# Reshaping a minibinder against a Desulfovibrio DUF4376 protein

The surface this binder covers is a patch of short strands and neighboring loops, where nonpolar side chains lie among arginines and exposed backbone groups. It belongs to the target, a DUF4376 domain-containing protein from Desulfovibrio. The binder has 73 residues and three helices.

Target sequence: MTTLYAYHPATGEYLGSRPAQIVNGRELTRSAHATTTPPPDIPDGHAARWTGAIWECVEDHRRRLDATGTPQSGTAYWLPGEGDDWQSPPRYMKALGPLPAGAVTERPAPTLDEARAAALAALNAAFAAAEAEGRVMSSAGFVIDATERSNRDIEGLITSMEATSTPQTVFCAADNSFHSVTLEQLRAMRLEVIAHGQALYARKWALRQAIEAAETVAGLQGIVISFAEVNA

Starting binder: MDEIYKLVEKVLNDPKLSEKKIDKLYDILEEYSSAESLISYRERRGLPESWKEAKEELKKIIKEFIKEVKEEK

Predicted starting complex, target first:
Amino acid sequence: MTTLYAYHPATGEYLGSRPAQIVNGRELTRSAHATTTPPPDIPDGHAARWTGAIWECVEDHRRRLDATGTPQSGTAYWLPGEGDDWQSPPRYMKALGPLPAGAVTERPAPTLDEARAAALAALNAAFAAAEAEGRVMSSAGFVIDATERSNRDIEGLITSMEATSTPQTVFCAADNSFHSVTLEQLRAMRLEVIAHGQALYARKWALRQAIEAAETVAGLQGIVISFAEVNA
Amino acid sequence: MDEIYKLVEKVLNDPKLSEKKIDKLYDILEEYSSAESLISYRERRGLPESWKEAKEELKKIIKEFIKEVKEEK
């Protein structure tokens, strides 16, 4: 029984083996895109490719995913000579063969200036997010929004209550629950919102000073850019 | 399968069939077997859907050849 070893019509990649079909006692052994020559043993990271005369063992750096979309193999690489830098997405081969000349398999390192600029940009983005999502545990016993709008809204309530001699009003907490609050409680809450904003700016300044003072890329990458300690 | 191989076996046992027609039929069967094999490796991607169409065209050619042989008596 003759075994046929199929190869991809365009690339020559080994696809698999099958026994030759038999019709009326004759084996069909001249099938296109197959050979009776078995491929060699193929080490991990390689594939067999038919040259028209022999099998060759070639590097296989292509990205492969399983049926669920989970990566199973592939070699991420960068081409610094083609302008890839530390922020460039990795490249993956689309064909069999070695990586291109000049390929590196580790992400290029940033320069100190590039790392500092990126850290400052990340700081500004994290600060903007912290301002927009600001919350503080108030002395009234519930968490309140601690944003610029919160400050203005509380000020407006205080002004209205003073003008109308209203002793209590309903306030919406950060979790959308409603609470009865006094004028005295609102005044304390306003100061607590202001203090939260001041703490955010103090943290931003401290991080900015650390980023500007860092003398190495490793030092910059070690700076934890976080405002979580300021929130409730 | 495959019904095509069975149909061809019946024709190949006809002692009146010329050697040239036998050789031609085996050539077509080699192409059919190749197309069938490549379709079976479908999960290996990169194979064009046109291989299914090629297999069906080859099946039609084989059936027409068989019909012509039977009509010549």
């Amino acid at each position: 029984m003759t075994t046929l070893y199929a190869y991809h019509p365009a690339t020559g990649e080994y696809l698999g083996s099958r026994p030759a079909q038999i019709v009326n006692g004759r084996e069909l052994t001249r099938s296109a895109h197959a050979t009776t020559t078995p491929p060699p043993d193929i080490p991990d990271g390689h594939a067999a490719r038919w040259t028209g005369a022999i099998w060759e063992c070639v590097e296989d750096h292509r990205r492969r995913l399983d049926a669920t979309g989970t990566p199973q193999s592939g070699t991420a690489y960068w081409l610094p000579g083609e302008g890839d830098d530390w922020q460039s997405p990795p490249r993956y081969m689309k064909a069999l063969g070695p990586l291109p000349a000049g390929a590196v398999t580790e992400r290029p390192a940033p320069t100190l200036d590039e790392a500092r600029a990126a850290a400052l940009a990340a700081l500004n983005a994290a600060f903007a997010a912290a301002e927009a999502e600001g919350r503080v545990m108030s002395s009234a016993g519930f968490v309140i929004d601690a944003t610029e709008r919160s400050n203005r809204d509380i000020e407006g309530l205080i002004t209205s209550m003073e003008a109308t001699s209203t002793p209590q009003t309903v306030f919406c907490a950060a979790d959308n629950s409603f609470h009865s609050v006094t004028l005295e409680q609102l005044r304390a809450m306003r100061l607590e919102v202001i203090a939260h904003g001041q703490a955010l700016y103090a943290r931003k300044w401290a991080l900015r000073q650390a980023i500007e003072a860092a003398e190495t890329v490793a030092g910059l990458q070690g700076i934890v850019i976080s405002f979580a300690e300021v929130n409730a | 399968m495959d019904e095509i191989y069975k149909l061809v076996e019946k024709v190949l046992n006809d002692p009146k069939l010329s050697e040239k027609k036998i050789d031609k039929l085996y050539d077509i069967l080699e192409e059919y077997s190749s197309a069938e094999s490549l379709i079976s490796y479908r999960e290996r991607r990169g194979l064009p859907e046109s291989w299914k169409e090629a297999k069906e065209e080859l099946k039609k050619i084989i059936k027409e050849f068989i019909k012509e042989v039977k009509e010549e008596k």

All structures and binding effects here come from computer modelling rather than measurement. Each variant is made from the working design, meaning the best so far, and compared with it. Substitutions always refer to the binder.

## Y26F+R45M

What follows from Y26F in helix 2 and R45M in the loop after it? The variant ranks far worse, and the starting design stays.

Y26 lies against target R26 and L28 and hydrogen-bonds to the backbone of target V23. R45 forms a salt bridge with target E13. Phenylalanine lacks the hydroxyl and methionine the charge, but the variant has no reliable modelled pose, and neither loss can be singled out.

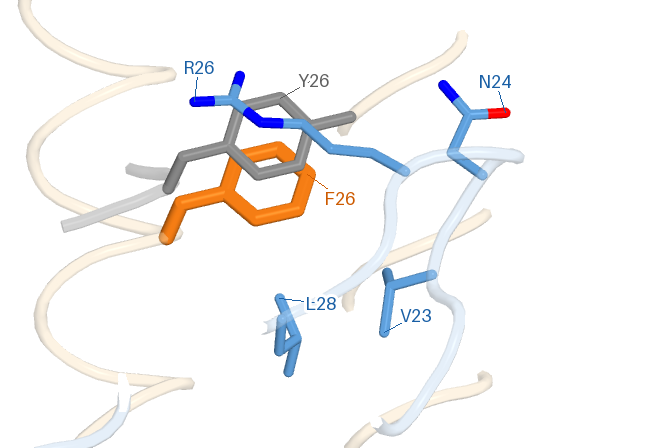
Y26F near target V23, N24, R26 and L28, with the old side chain gray, the new one orange and target residues blue. Only one of the repeated predictions is pictured each time, with dashes for its possible hydrogen bonds; the text follows the consensus of the predictions, so the two can differ.

## E30A+Y41D

How does the binder fare with E30A in helix 2 and Y41D in the loop? It underperforms badly in silico.

E30 rests on target L28 and R30 and hydrogen-bonds along that loop, while Y41 covers target A6, L15 and G16. The new complex cannot be placed with confidence. Alanine may leave too little packing surface, and aspartate probably suits the nonpolar patch poorly.

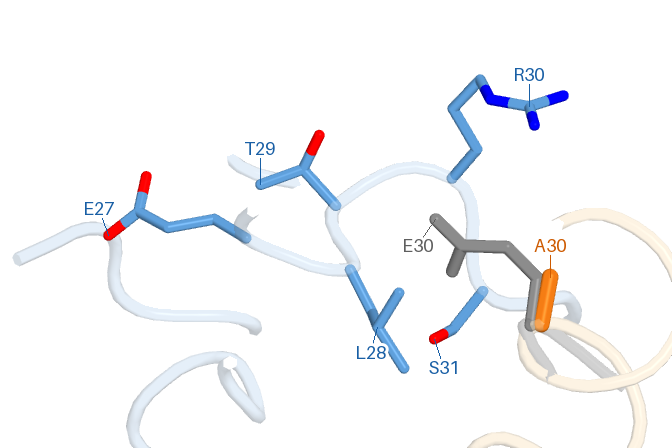
E30A, overlaid on the earlier pose, with target L28, T29, R30 and S31.

## E9I+S33T

What do E9I in helix 1 and S33T in helix 2 do together? They are predicted to be harmful.

I9 keeps the contact with target V23 but loses E9's packing and hydrogen bond at target N24. T33 trades a hydrogen bond with target R18 for one with S31 and touches target Q21. Binder L29 also leaves target V23. Either lost polar contact could contribute.

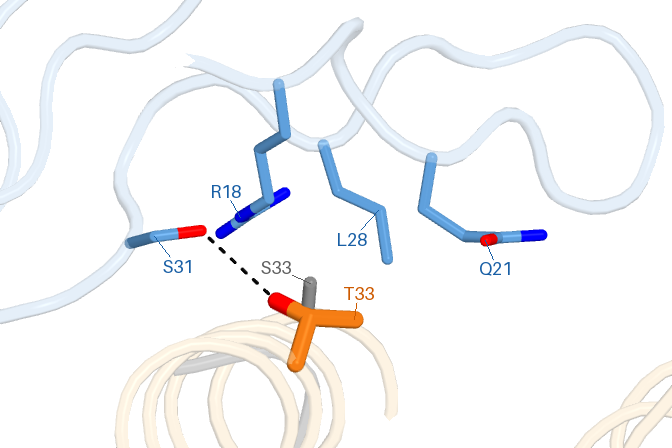
S33T among target R18, Q21, L28 and S31.

## L12Q+L29Y

Where does a variant with L12Q in helix 1 and L29Y in helix 2 rank? It ranks much worse than the working design.

L12 sits against target N24, and L29 against target V23. Glutamine is more polar than leucine, and tyrosine may fit the space poorly, but no dependable pose is available to check either idea.

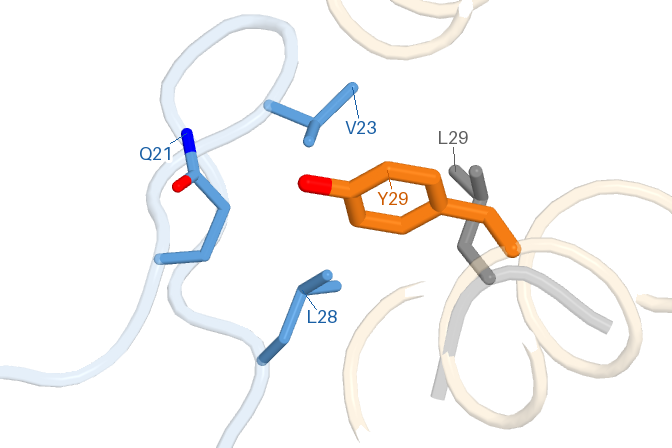
L29Y, superimposed on the earlier pose, beside target Q21, V23 and L28.

## S34D+R45I

Suppose helix 2 gains a charge through S34D while the loop loses one through R45I: what then? The pair is predicted to be harmless, with no gain, and is not kept.

D34 hydrogen-bonds to target S31 and H33, replacing serine's bond to the backbone of target A32. I45 gives up the salt bridge and meets target H8 and L15. Binder E30 and S33 lose hydrogen bonds to target S31 and R18, respectively, so gains and losses may cancel.

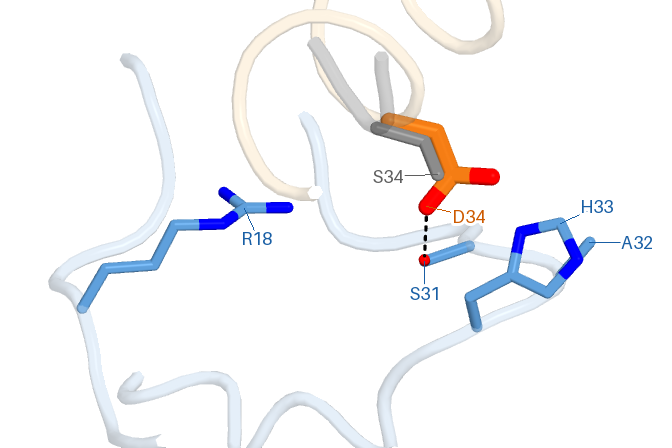
S34D with target R18, S31, A32 and H33.

## Y26E+E30L

What is the effect of Y26E+E30L, one turn apart on helix 2? The predicted harm is large.

Both original residues lean on target L28. Glutamate removes the aromatic surface at 26, and leucine cannot make side-chain hydrogen bonds at 30. With the binder's placement uncertain, their shares of the damage remain unknown.

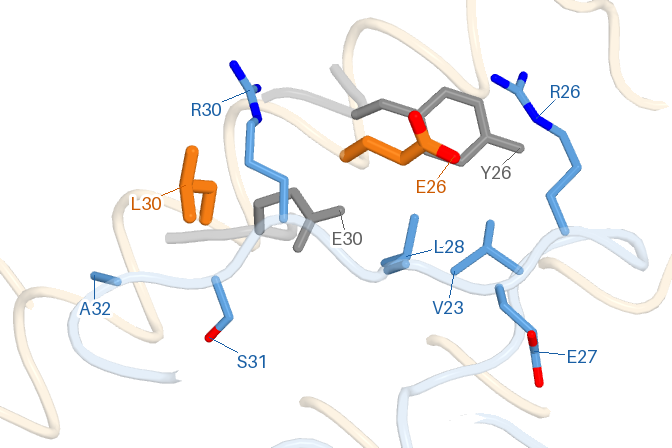
Y26E and E30L near target V23, R26, L28, R30 and S31.

## E9D+S34R

How does E9D, a shorter acid, combine with S34R, a long base? The combination ranks far worse.

E9 reaches the backbone of target N24, and S34 fits closely against target S31 and A32. Aspartate may fall short, while arginine may crowd its site and repel target R18. Both are inferences, since no convincing pose emerges.

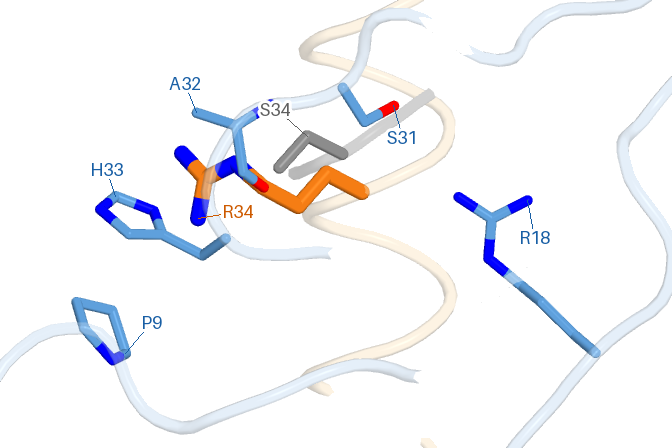
S34R beside target P9, R18, S31, A32 and H33.

## E30Q+S34T

What comes of E30Q+S34T in helix 2? This variant underperforms in silico.

Q30 retains the packing on target L28 and R30 and the hydrogen bond to that arginine's backbone, but loses those to target T29 and S31. T34 still bonds to the backbone of target A32 and adds a bond to S31. The thinner network at 30 or the extra methyl at 34 could be responsible.

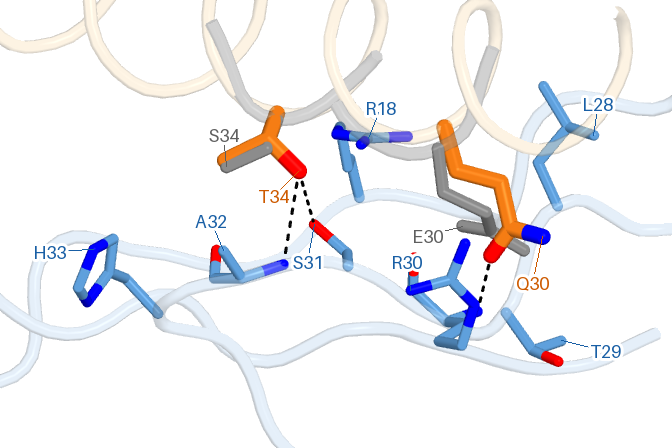
E30Q and S34T along target L28 through H33.

## D27N+L47A

How does the design respond to D27N in helix 2 and L47A in the loop? It ranks about the same, so the working design stands.

The salt bridge from D27 to target R30 becomes a neutral hydrogen bond. A47 gives up leucine's contacts with target H8 and P9, while binder W51 picks up target H8, perhaps compensating. Neither original side chain appears essential.

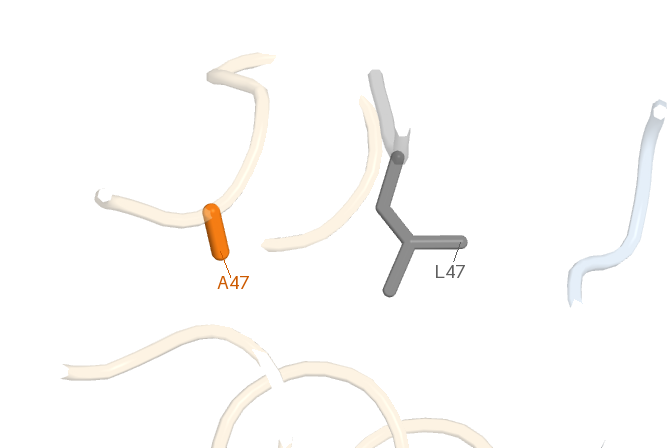
L47A, with the old binder laid onto the new pose and no target residue near enough to draw.

## L29V+R45M

What happens when L29V in helix 2 accompanies R45M in the loop? The pair is predicted to be very harmful.

No trustworthy pose results. Valine is shorter than leucine and less favorable in a helix, so it may compromise the contact with target V23. Methionine cannot keep the salt bridge to target E13, but the R45I variant tolerates that loss, making it an incomplete explanation.

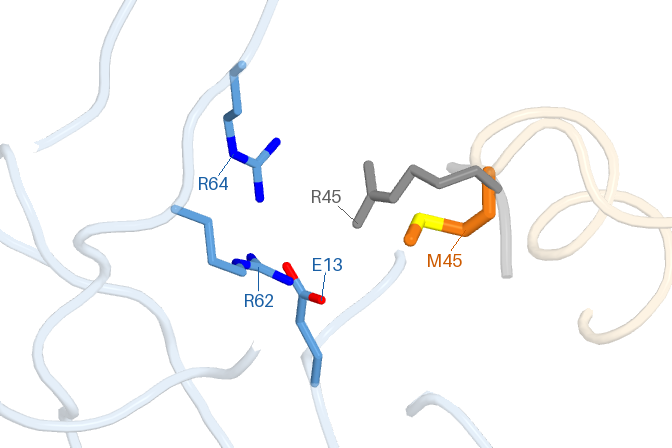
R45M, placed on the earlier pose, near target E13, R62 and R64.

## R45D+E72S

What about reversing a loop charge with R45D, alongside E72S near the C terminus? The variant outperforms the start in silico and becomes the working design.

R45 pairs with target E13 but also lies near the positive target residues R62 and R64. D45 removes that repulsion, yet puts its own negative charge near target E13. Position 72 has no lasting target contact in either form. Relief near the arginines may help, though the contacts alone do not explain the gain.

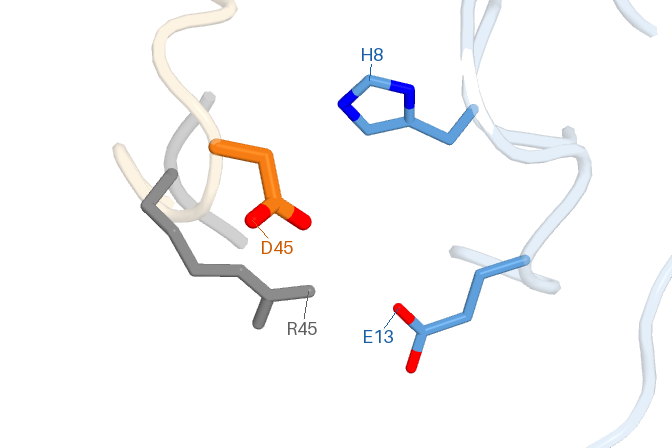
R45D near target H8 and E13, with the old binder laid onto the new pose.

## S33D+S34G

How do the adjacent helix 2 substitutions S33D+S34G perform? They are predicted to be helpful, and both carry forward.

Where S33 offers target R18 a hydrogen bond, D33 makes a salt bridge, also contacting target L28 and hydrogen-bonding to target S31. G34 only grazes the surface. Binder E30 loses its bonds to target S31 but gains a backbone-to-backbone bond with target A32. Charge pairing and a closer backbone fit plausibly contribute, though their effects are not separated.

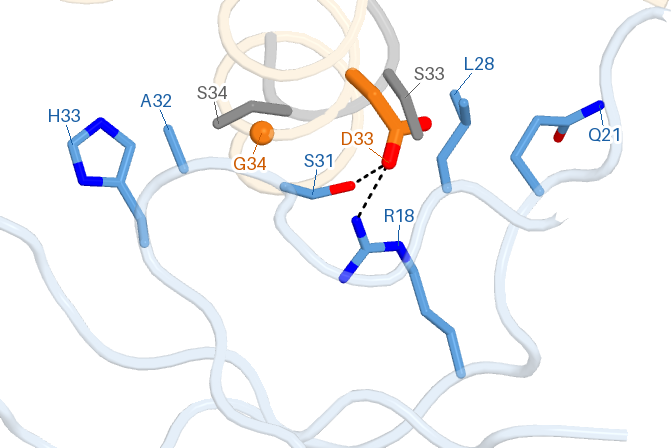
S33D and S34G with target R18, L28, S31, A32 and H33.

## S37G+E43D

What results from shortening two side chains, with S37G in helix 2 and E43D in the loop? The variant ranks better and is the new working design.

S37 rests on target R18, which G37 scarcely reaches. D43 brushes target H8, whereas E43 has no stable contact. Elsewhere, binder D33 gains a hydrogen bond from its backbone to target R18, binder R44 bonds to the backbone of target R63, and binder Y26 loses its bond to target V23. The benefit may come from this resettling.

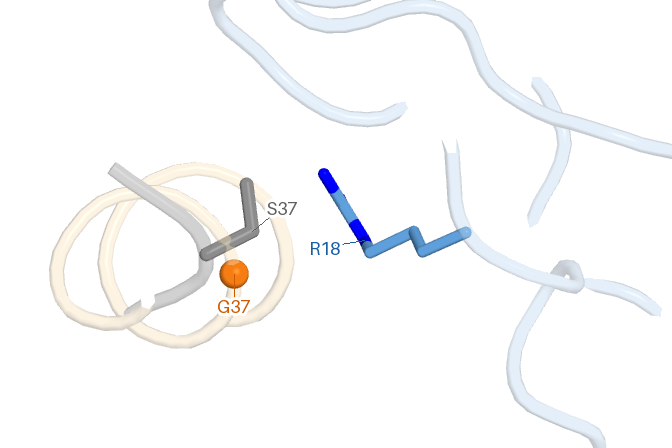
S37G beside target R18.

## Y41I+K60A

How do Y41I in the loop and K60A in helix 3 affect the ranking? It is essentially unchanged, and neither is adopted.

I41 still covers target L15 and G16, though it loses tyrosine's contact with target A6 and its hydrogen bond to the S17 backbone. Position 60 makes no persistent contact either way. Nonpolar coverage at 41 seems sufficient.

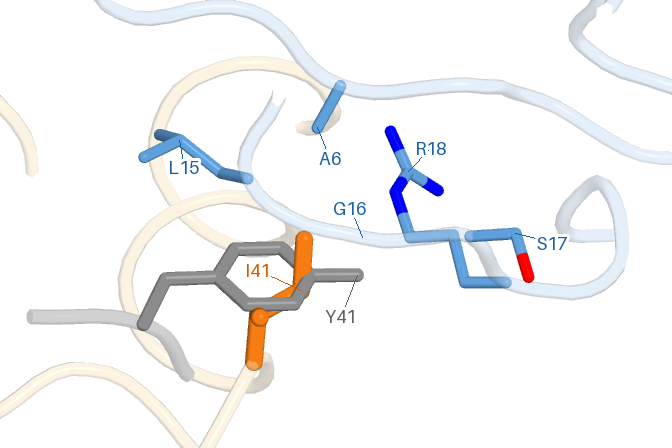
Y41I against target A6, L15, G16, S17 and R18.

## Y41I+R44D

And if Y41I is paired with the loop substitution R44D? This pair is predicted to be harmless, leaving the working design as it is.

I41 lies on target L15, G16 and R18. D44 loses arginine's packing on target R62 and R64 and its bond to the R63 backbone. It also removes a positive charge from beside those arginines, which may offset the loss.

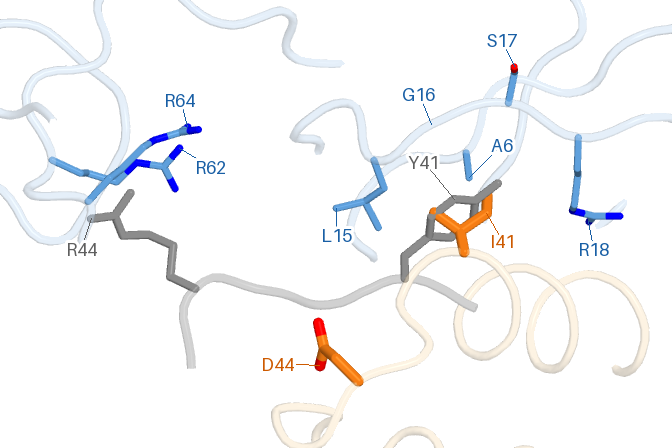
Y41I and R44D with target L15, G16, R18, R62 and R64.

## E9D+D33G

What do E9D in helix 1 and D33G in helix 2 bring? The variant underperforms by a wide margin in silico.

Glycine removes the carboxylate that pairs with target R18, and D9 may not reach target N24. The pose is too uncertain to inspect. E9D now appears in two sharply worse variants, so the missing salt bridge cannot be assigned all the blame.

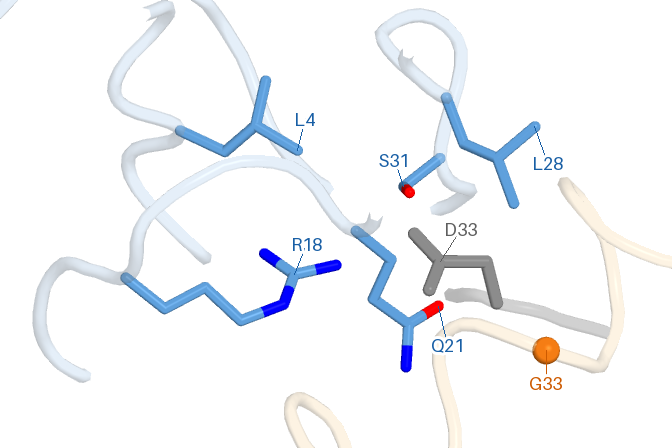
D33G amid target L4, R18, Q21, L28 and S31.

## N13S+E30Y

Where do N13S in helix 1 and E30Y in helix 2 leave the design? It ranks about level, and the substitutions are not retained.

S13 drops a marginal contact with target N24. Y30 loses glutamate's side-chain hydrogen bonds but spreads over target R30, S31 and A32, preserving the backbone bond to A32. Broad packing can apparently replace the polar contacts, at least in this background.

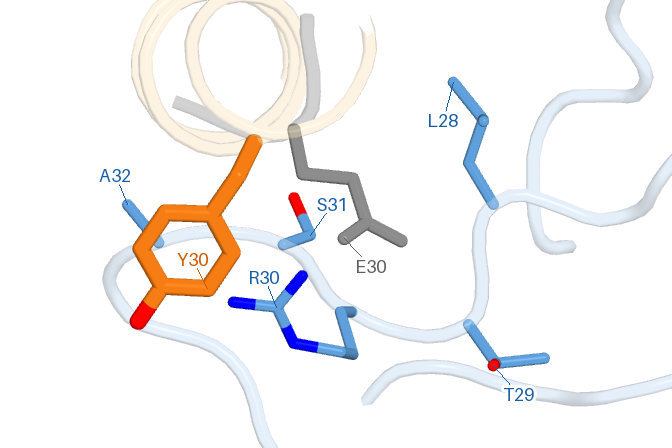
E30Y alongside target L28, T29, R30, S31 and A32.

## The resulting design and what the target favors

The best design carries S33D+S34G+S37G+E43D+R45D+E72S. It ranks far better than the start, and its interface is predicted with confidence.

Final binder: MDEIYKLVEKVLNDPKLSEKKIDKLYDILEEYDGAEGLISYRDRDGLPESWKEAKEELKKIIKEFIKEVKESK

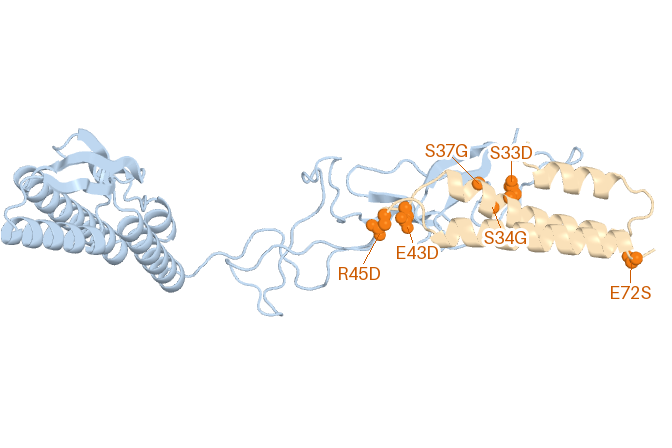
The whole final complex, with the target pale blue, the binder pale orange and side chains that differ from the start as orange spheres.

At the center of the interface, the predictions favor an aspartate at binder position 33 facing target R18, with glycines at 34 and 37. Position 30 appears to need substantial contact with the target loop around R30, through either glutamate's hydrogen bonds or tyrosine's ring.

On one flank, binder Y5, E9, L12, Y26 and L29 hold the target loop from Q21 to L28. Every variant altering 9, 12, 26 or 29 ranks worse, which argues for keeping the long acid, the tyrosine and the leucines. On the other flank, binder L38, Y41 and W51 supply nonpolar surface around target P9 and L15, with isoleucine tolerated at 41. The arginines at 44 and 45 appear replaceable.

The predictions discourage aspartate at 41, arginine at 34, glycine or threonine at 33, methionine at 45, and alanine, leucine or glutamine at 30. Because all substitutions come in pairs, each of these single-position preferences remains an inference.